# Mutating a minibinder against a Mycoplasmopsis felis RecO domain protein

A lone tryptophan, set in a loop just beyond a helix rich in aromatic residues, marks one end of the binding site on the target, the recombination protein O N-terminal domain-containing protein from Mycoplasmopsis felis. The binder is a helical protein of 65 residues.

Target sequence: MINGIVLEIHQTGENDFLVSFFTSNDLLTLYTQGLNKQTSKNRNNLQIGSIVEIEYFKARLKDKIGRMKKVNLLVNISLIDIKINLFVSDIVKLFKNINQKNHLYNEYLTHIKKINQDNVDLFLAYFYAQAHYLFWCPT

Starting binder sequence: QFITEEEFNEIIDAFYSEFPNLSDRKRAIVDVFVEQLHKIAKDKGITVETLKEFLELLKDFLERL

Computed backbone of the complex, before any changes:
């Protein structure tokens, strides 16, 4: 079981889905079925940008995708505000490029409830600057 | 109410003076963030209070690294 930020839900077939999560350790992509159904409990807990607790079955082979078992919502983010929606879109783009151990997950958890339409661009800049620490190359 | 260019530069200079021995890696964080803060200040304006608040967030983060 691990905690993560919901980054993307990609439908790969009529009833087949890949769900991507950002964690403090790496990117986690899991297979699941049935998210297209109105009664899906996992669908209701998989809002983009929200923080969830993830139960999953690990793949037996390296480089294979595990299977999502259950997700529980920990911190919800409302995407009704257009500026918050755009922020989440930008944060997803940033985080999906970070497949390594990082400090950004915990910083997001710490600050997500404080983010509003007035300060969202400042928080995006803050996360962007922190990402430069991860990608820094000595000369 | 929005910060002037002169006020911005004074506050940023004071912030850098608090860290005379930043590693190159940590300095890159500060340089990038300051550049983004400056752009936001020019594009839409920020208050002195807001600038100081976010510099304190950055300071706290740098101390945890």
């Amino acid at each position: 079981m691990i905690n993560g930020i919901v980054l993307e839900i990609h439908q790969t077939g009529e009833n087949d889905f890949l769900v991507s999560f950002f964690t403090s350790n790496d990117l986690l992509t899991l297979y699941t079925q049935g998210l297209n159904k109105q009664t899906s409990k996992n669908r209701n807990n998989l809002q983009i940008g929200s923080i969830v607790e993830i139960e999953y079955f690990k793949a037996r082979l390296k480089d294979k995708i595990g299977r999502m078992k259950k997700v529980n919502l920990l911190v919800n983010i409302s995407l009704i505000d257009i500026k918050i929606n755009l922020f989440v879109s930008d944060i997803v783009k940033l985080f999906k490029n970070i497949n390594q151990k990082n400090h950004l997950y915990n910083e997001y958890l710490t600050h997500i409830k404080k983010i509003n339409q007035d300060n969202v661009d400042l928080f995006l800049a803050y996360f962007y600057a922190q990402a430069h620490y991860l990608f820094w190359c000595p000369t | 109410q929005f910060i002037t260019e002169e006020e911005f530069n004074e506050i940023i200079d004071a912030f850098y003076s608090e860290f005379p021995n930043l590693s190159d890696r940590k300095r890159a964080i500060v340089d990038v963030f300051v550049e983004q803060l400056h752009k936001i200040a020019k594009d839409k304006g920020i208050t002195v209070e807001t600038l100081k608040e976010f510099l304190e967030l950055l300071k706290d983060f740098l101390e945890r690294l």

Every structure and effect described here is computed, and none rests on a binding measurement.

The binder's second helix runs along the target from that tryptophan, W136, past A129 and A125 to D121. Its third helix meets target L122, F123 and Y126 and extends to H103, E107 and H111. Each mutant is made from, and compared with, the best design so far, called the template.

## 1. F33Y and I40M

Together, F33Y and I40M are predicted to be severely damaging. In the binder's second helix, F33 rests against target A125, Y126 and A129, and I40 against target D121 and L122. The mutant cannot be placed reliably on the target. An added hydroxyl may suit the nonpolar alanine surface poorly, but the flexible methionine could also be responsible. The starting design remains the template.

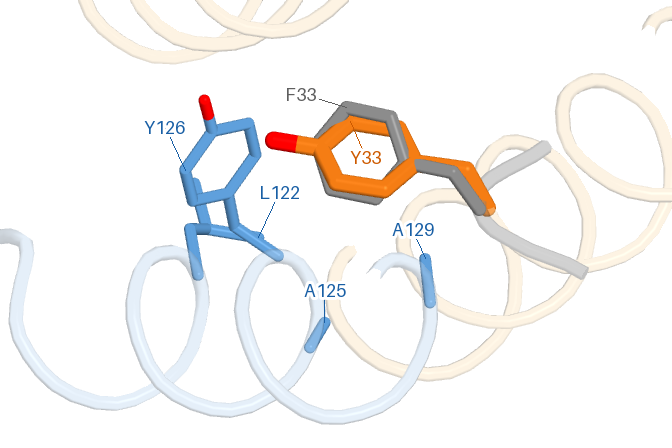
F33Y beside target L122, A125, Y126 and A129, with the old side chain in gray, the new one in orange and target residues in blue. Here and below, any dashes link polar atoms that lie close in one sampled model; some don't hold up in repeat predictions, and the text doesn't count them.

## 2. L58E

L58E is predicted to strengthen binding. The leucine, in the binder's third helix, only grazes target Y126, whereas the glutamate lies against target Y133 and forms a hydrogen bond with it. A carboxylate probably makes better use of a position within reach of a tyrosine hydroxyl. Elsewhere, binder R25 shifts its hydrogen bond from the backbone of target Y133 to that of W136, and binder I29 gains contact with target H132 and W136. This mutant becomes the template.

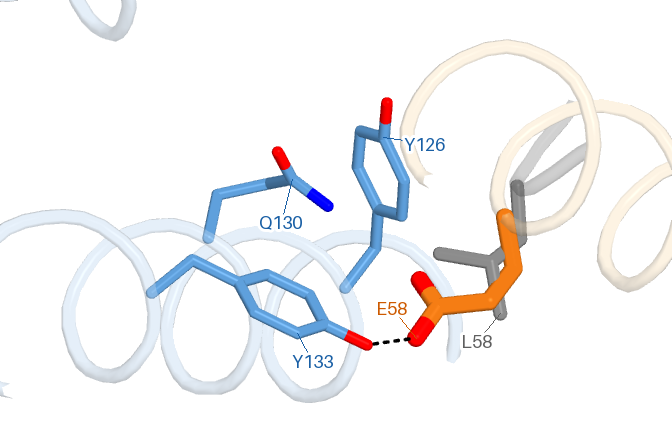
L58E with target Y126, Q130 and Y133.

## 3. A28H and I29V

The pair A28H and I29V comes out ahead in the prediction. In the binder's second helix, A28 has no lasting partner, while H28 reaches target H132 and W136 and hydrogen bonds to the former. The shorter V29 keeps target A129, H132 and Y133, trading W136 for Q130. Binder R25 returns to the backbone of target Y133, and binder E58 loses its bond to that tyrosine. A histidine ring offers both a flat surface and polar atoms, which may explain the gain, although neither mutation is tested alone. Both are carried forward.

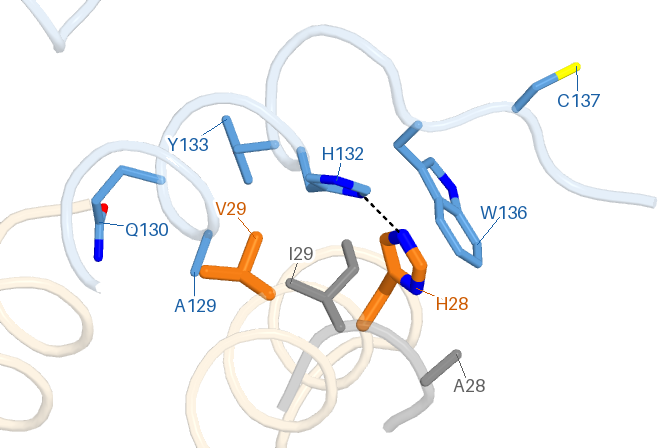
A28H and I29V with target A129, Q130, H132, Y133 and W136.

## 4. Q36I and E58T

Q36I with E58T is predicted to be tolerated, without benefit. Isoleucine at binder position 36 meets target A125 and Y128, just as glutamine does. Binder E58, which in this template hydrogen bonds to target Q130, gives way to a threonine that scarcely reaches target Y126. New contacts, such as that of binder F61 with target Y133, may offset the loss. The template is unchanged.

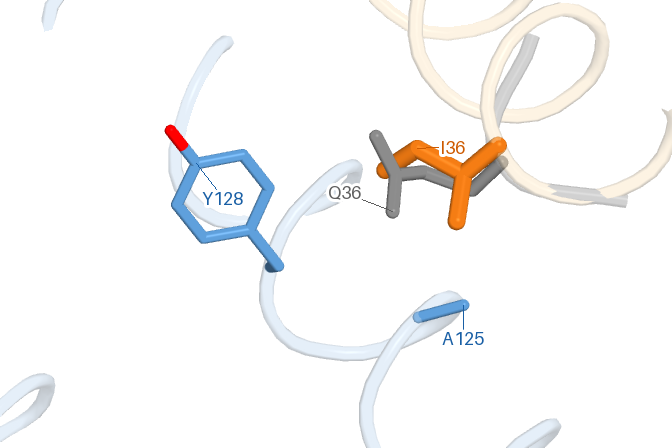
Q36I next to target A125 and Y128.

## 5. F33I

On its own, F33I is expected to reduce affinity. The isoleucine still covers target A125 and A129 but no longer reaches Y126, and binder V29 loses target H132. The small alanines appear to leave room for a broad phenyl ring that a shorter, branched side chain cannot replace, even though binder F54 now touches target Y126. The template keeps its phenylalanine.

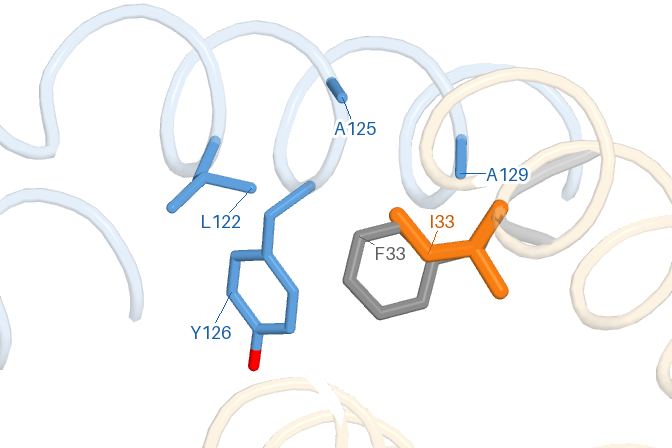
F33I facing target L122, A125, Y126 and A129.

## 6. R25F and I46V

The mutant carrying R25F and I46V comes out far behind in the prediction. Binder R25, early in the second helix, lies along target Y133 and W136 and hydrogen bonds to the Y133 backbone. Phenylalanine cannot make that bond and sits against target W136 and C137, while binder H28 loses target H132. At binder loop position 46, either residue only brushes target L122. The contacts therefore point toward R25F, without isolating it. Neither mutation is kept.

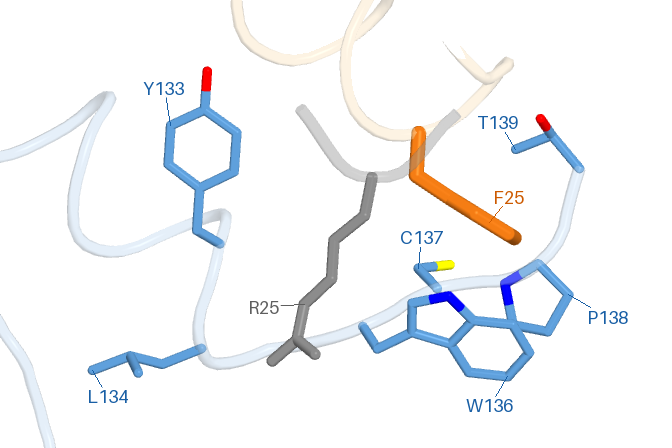
R25F among target Y133, L134, W136 and C137.

## 7. R64Q

R64Q is predicted to leave binding about the same. Near the end of the binder's third helix, R64 forms a salt bridge with target E107, which the neutral glutamine hardly reaches. Ion pairs at the rim of an interface compete with water and often contribute little, as may be true here. Arginine stays in the template.

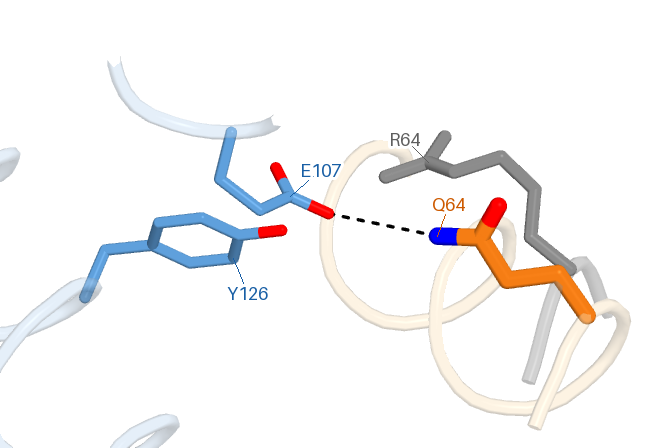
R64Q with target E107 and Y126.

## 8. R25S and L37E

Combining R25S and L37E is expected to give a much weaker binder, and no dependable bound arrangement emerges. Serine is probably too short to reproduce the contacts of binder R25 with target Y133 and W136. Binder L37 only skims target L122, but a glutamate there would bring charge near a nonpolar patch and might disturb the binder's own core. Both mutations are discarded.

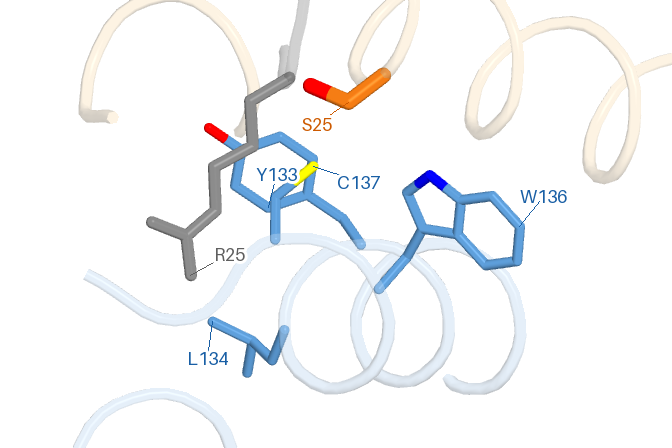
R25S near target Y133, L134, W136 and C137.

## 9. I40V and L57P

I40V and L57P together are predicted to weaken binding sharply. In the template, binder I40 touches target D121 and L122, and binder L57 nestles against target H111, F123 and Y126. The mutant's position is too uncertain for contacts to be assigned. Proline lacks the amide hydrogen that a helix needs, so distortion of the third helix is a plausible cause, though the shorter valine may contribute. The template stands.

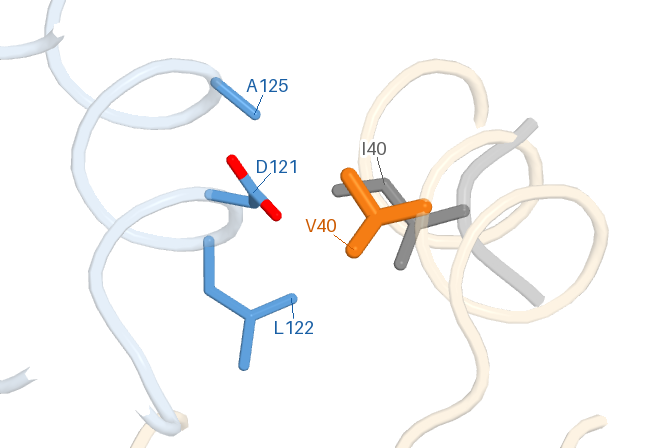
I40V beside target D121, L122 and A125.

## 10. R25L and F33D

The combination of R25L and F33D is predicted to be highly damaging, and it yields no trustworthy model of the complex. Leucine cannot supply the arginine's hydrogen bond to the backbone of target Y133. Aspartate would replace a ring with a charge over target A125 and A129, whose side chains cannot compensate for its lost hydration. Either could be costly, and neither is retained.

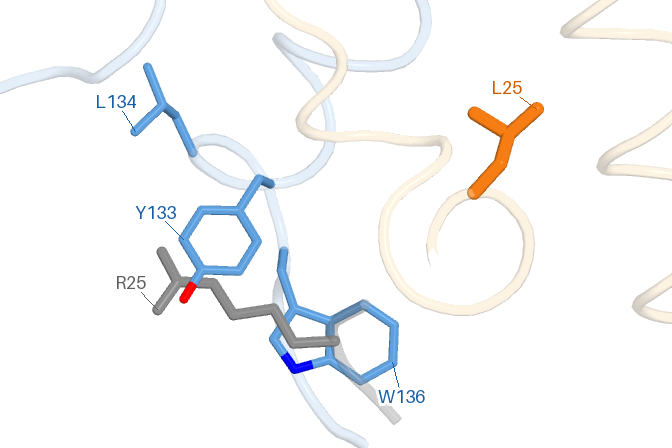
R25L, laid onto the earlier design's pose, with target Y133, L134 and W136.

## 11. D24Q and F61M

Little change in affinity is expected from D24Q with F61M. Binder position 24 loses its contact with target W136. In the third helix, methionine preserves the phenylalanine's contacts with target H103 and Q130 and adds E107 and Y133, suggesting that a ring is optional here. Binder R25 switches to the backbone of target W136, and binder H28 loses its hydrogen bond to target H132. Gains and losses may cancel, and the template is kept.

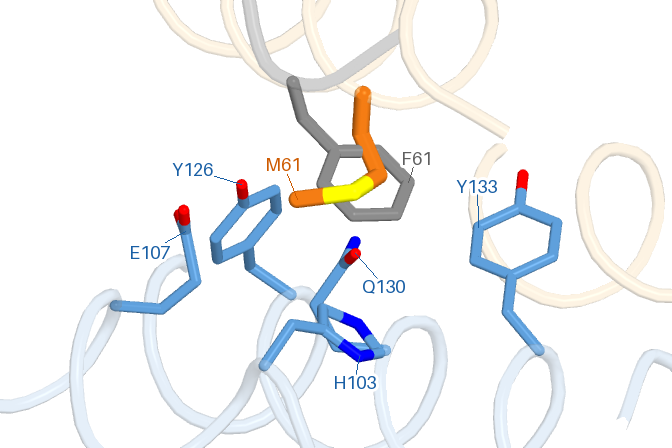
F61M among target H103, E107, Y126, Q130 and Y133.

## 12. Q36K and F54A

Q36K and F54A are predicted to be tolerated as a pair. Lysine lies against target A125 and Y128 as glutamine does, presumably through its aliphatic stem. In the binder's third helix, A54 retains target L122 but gives up F123. Removing so large a ring has surprisingly little effect, perhaps because binder F61 gains target Y126 and Y133. Neither mutation is adopted.

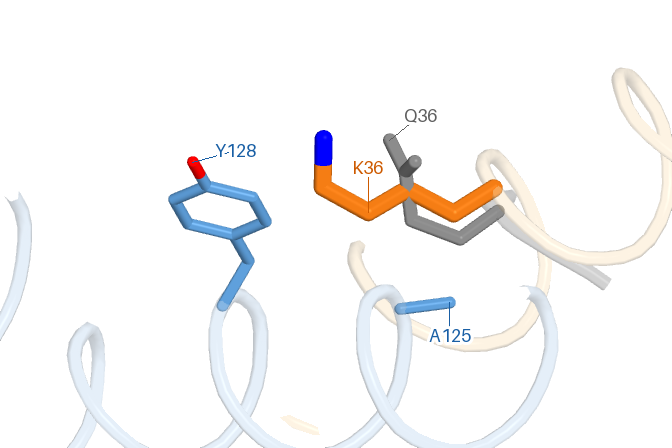
Q36K alongside target A125 and Y128.

## 13. R25M

The single mutation R25M is predicted to weaken binding. Methionine still lies against target Y133 and W136, but the hydrogen bond to the target backbone is gone. Since the packing survives, the arginine's charged, hydrogen-donating tip seems to supply something that a long nonpolar chain cannot. The template retains R25.

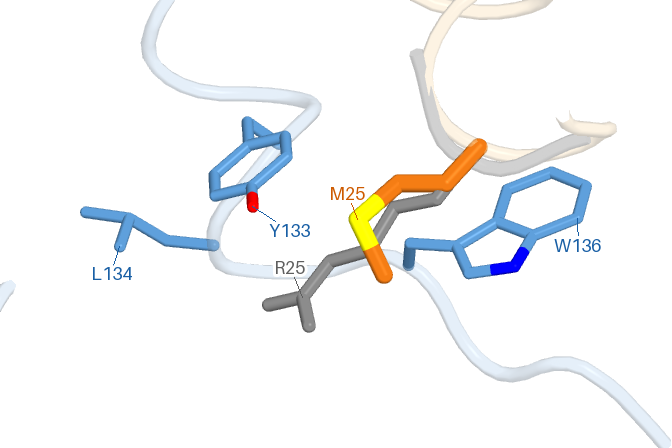
R25M with target Y133, L134 and W136.

## 14. F19L and L57F

F19L with L57F is expected to enhance affinity. Binder position 19 lies in a loop and makes no persistent target contact with either residue. Binder F57 meets target H111, F123 and Y126, as the leucine does, and its backbone gains a hydrogen bond to Y126. Binder I46 also settles against target L122. A ring may fill this aromatic patch more fully, but an indirect effect of F19L cannot be excluded. Both mutations enter the template.

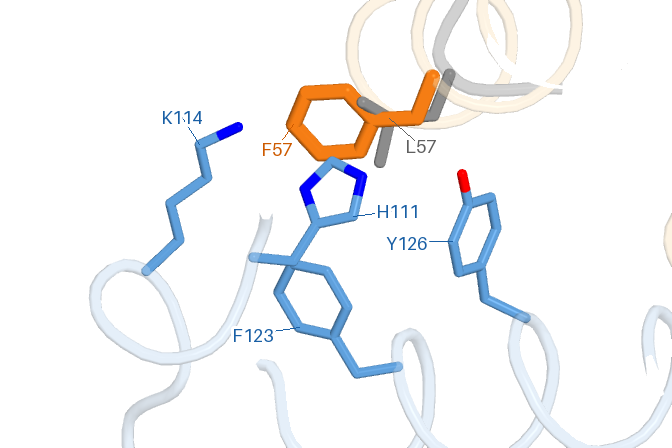
L57F facing target H111, K114, F123 and Y126.

## 15. F54Y and F57L

F54Y with the reversion F57L comes out about level in the prediction. Binder Y54 keeps target L122 and F123. Binder L57 keeps target F123 and Y126 but loses H111 and the backbone hydrogen bond. This cautions against crediting F57 alone for the preceding gain, since the tyrosine may compensate or binder L19 may matter in a way the contacts do not reveal. The template does not change.

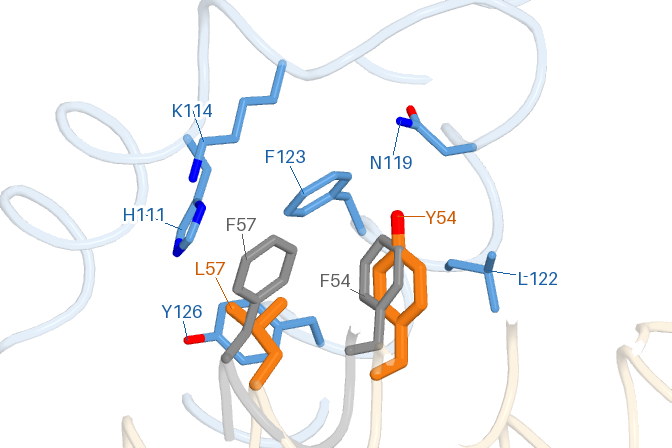
F54Y and F57L with target H111, K114, N119, L122, F123 and Y126.

## 16. R25K and F54P

With R25K and F54P, the design is expected to be a far weaker binder, and its placement on the target is unresolved. Lysine keeps the positive charge but may not reproduce the arginine's bond to the backbone of target Y133. Binder F54 contacts target L122 and F123, yet mutants with alanine or tyrosine there are tolerated, so any harm from proline more likely reflects a disrupted helix than a missing ring. Neither mutation is kept.

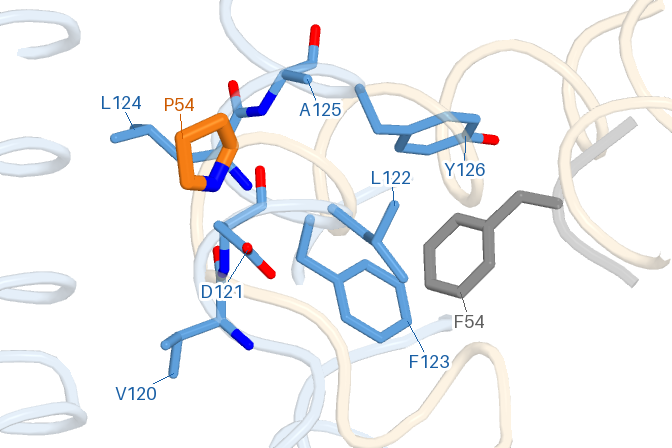
F54P, laid onto the earlier design's pose, with target residues V120 to Y126.

## The final design and what the target favors

The best design is mutant 14, which carries F19L, A28H, I29V, L57F and L58E and is expected to be a much stronger binder than the starting design.

Final binder sequence: QFITEEEFNEIIDAFYSELPNLSDRKRHVVDVFVEQLHKIAKDKGITVETLKEFLEFEKDFLERL

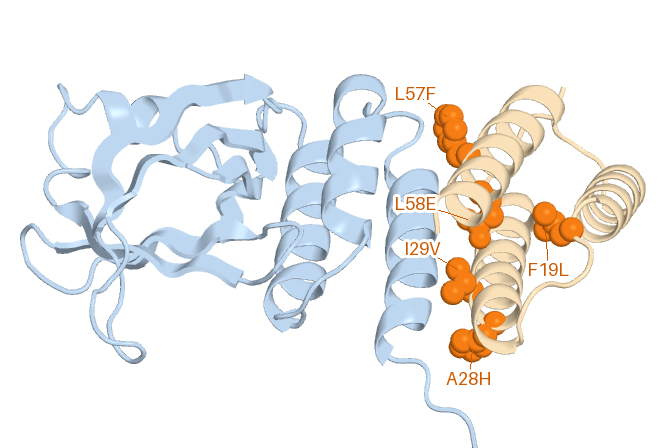
The whole final complex, with the target in pale blue, the binder in pale orange and side chains that differ from the start as orange spheres.

The predictions most clearly favor two residues of the binder's second helix: arginine at position 25, able to hydrogen bond to the target backbone around Y133 and W136, and phenylalanine at 33, spanning target A125, Y126 and A129. Between them, histidine at 28 and valine at 29 are favored as a pair, near target H132 and Y133. Isoleucine at binder position 40 covers target D121 and L122, although its own contribution is never isolated.

In the binder's third helix, the predictions favor glutamate over leucine at position 58, near target Q130 and Y133, though a mutant with threonine there is tolerated. Position 57 suits a large nonpolar side chain against target F123 and Y126, with phenylalanine favored in combination with leucine at binder position 19. Binder positions 24, 36, 54, 61 and 64 appear more permissive.

The predictions argue against replacing the hydrogen bond donor at binder position 25 with a nonpolar side chain, or giving up the phenyl ring at 33. Less certainly, because the evidence comes from double mutants, they also argue against proline in the third helix and acidic residues facing the nonpolar surface formed by target L122, A125 and A129.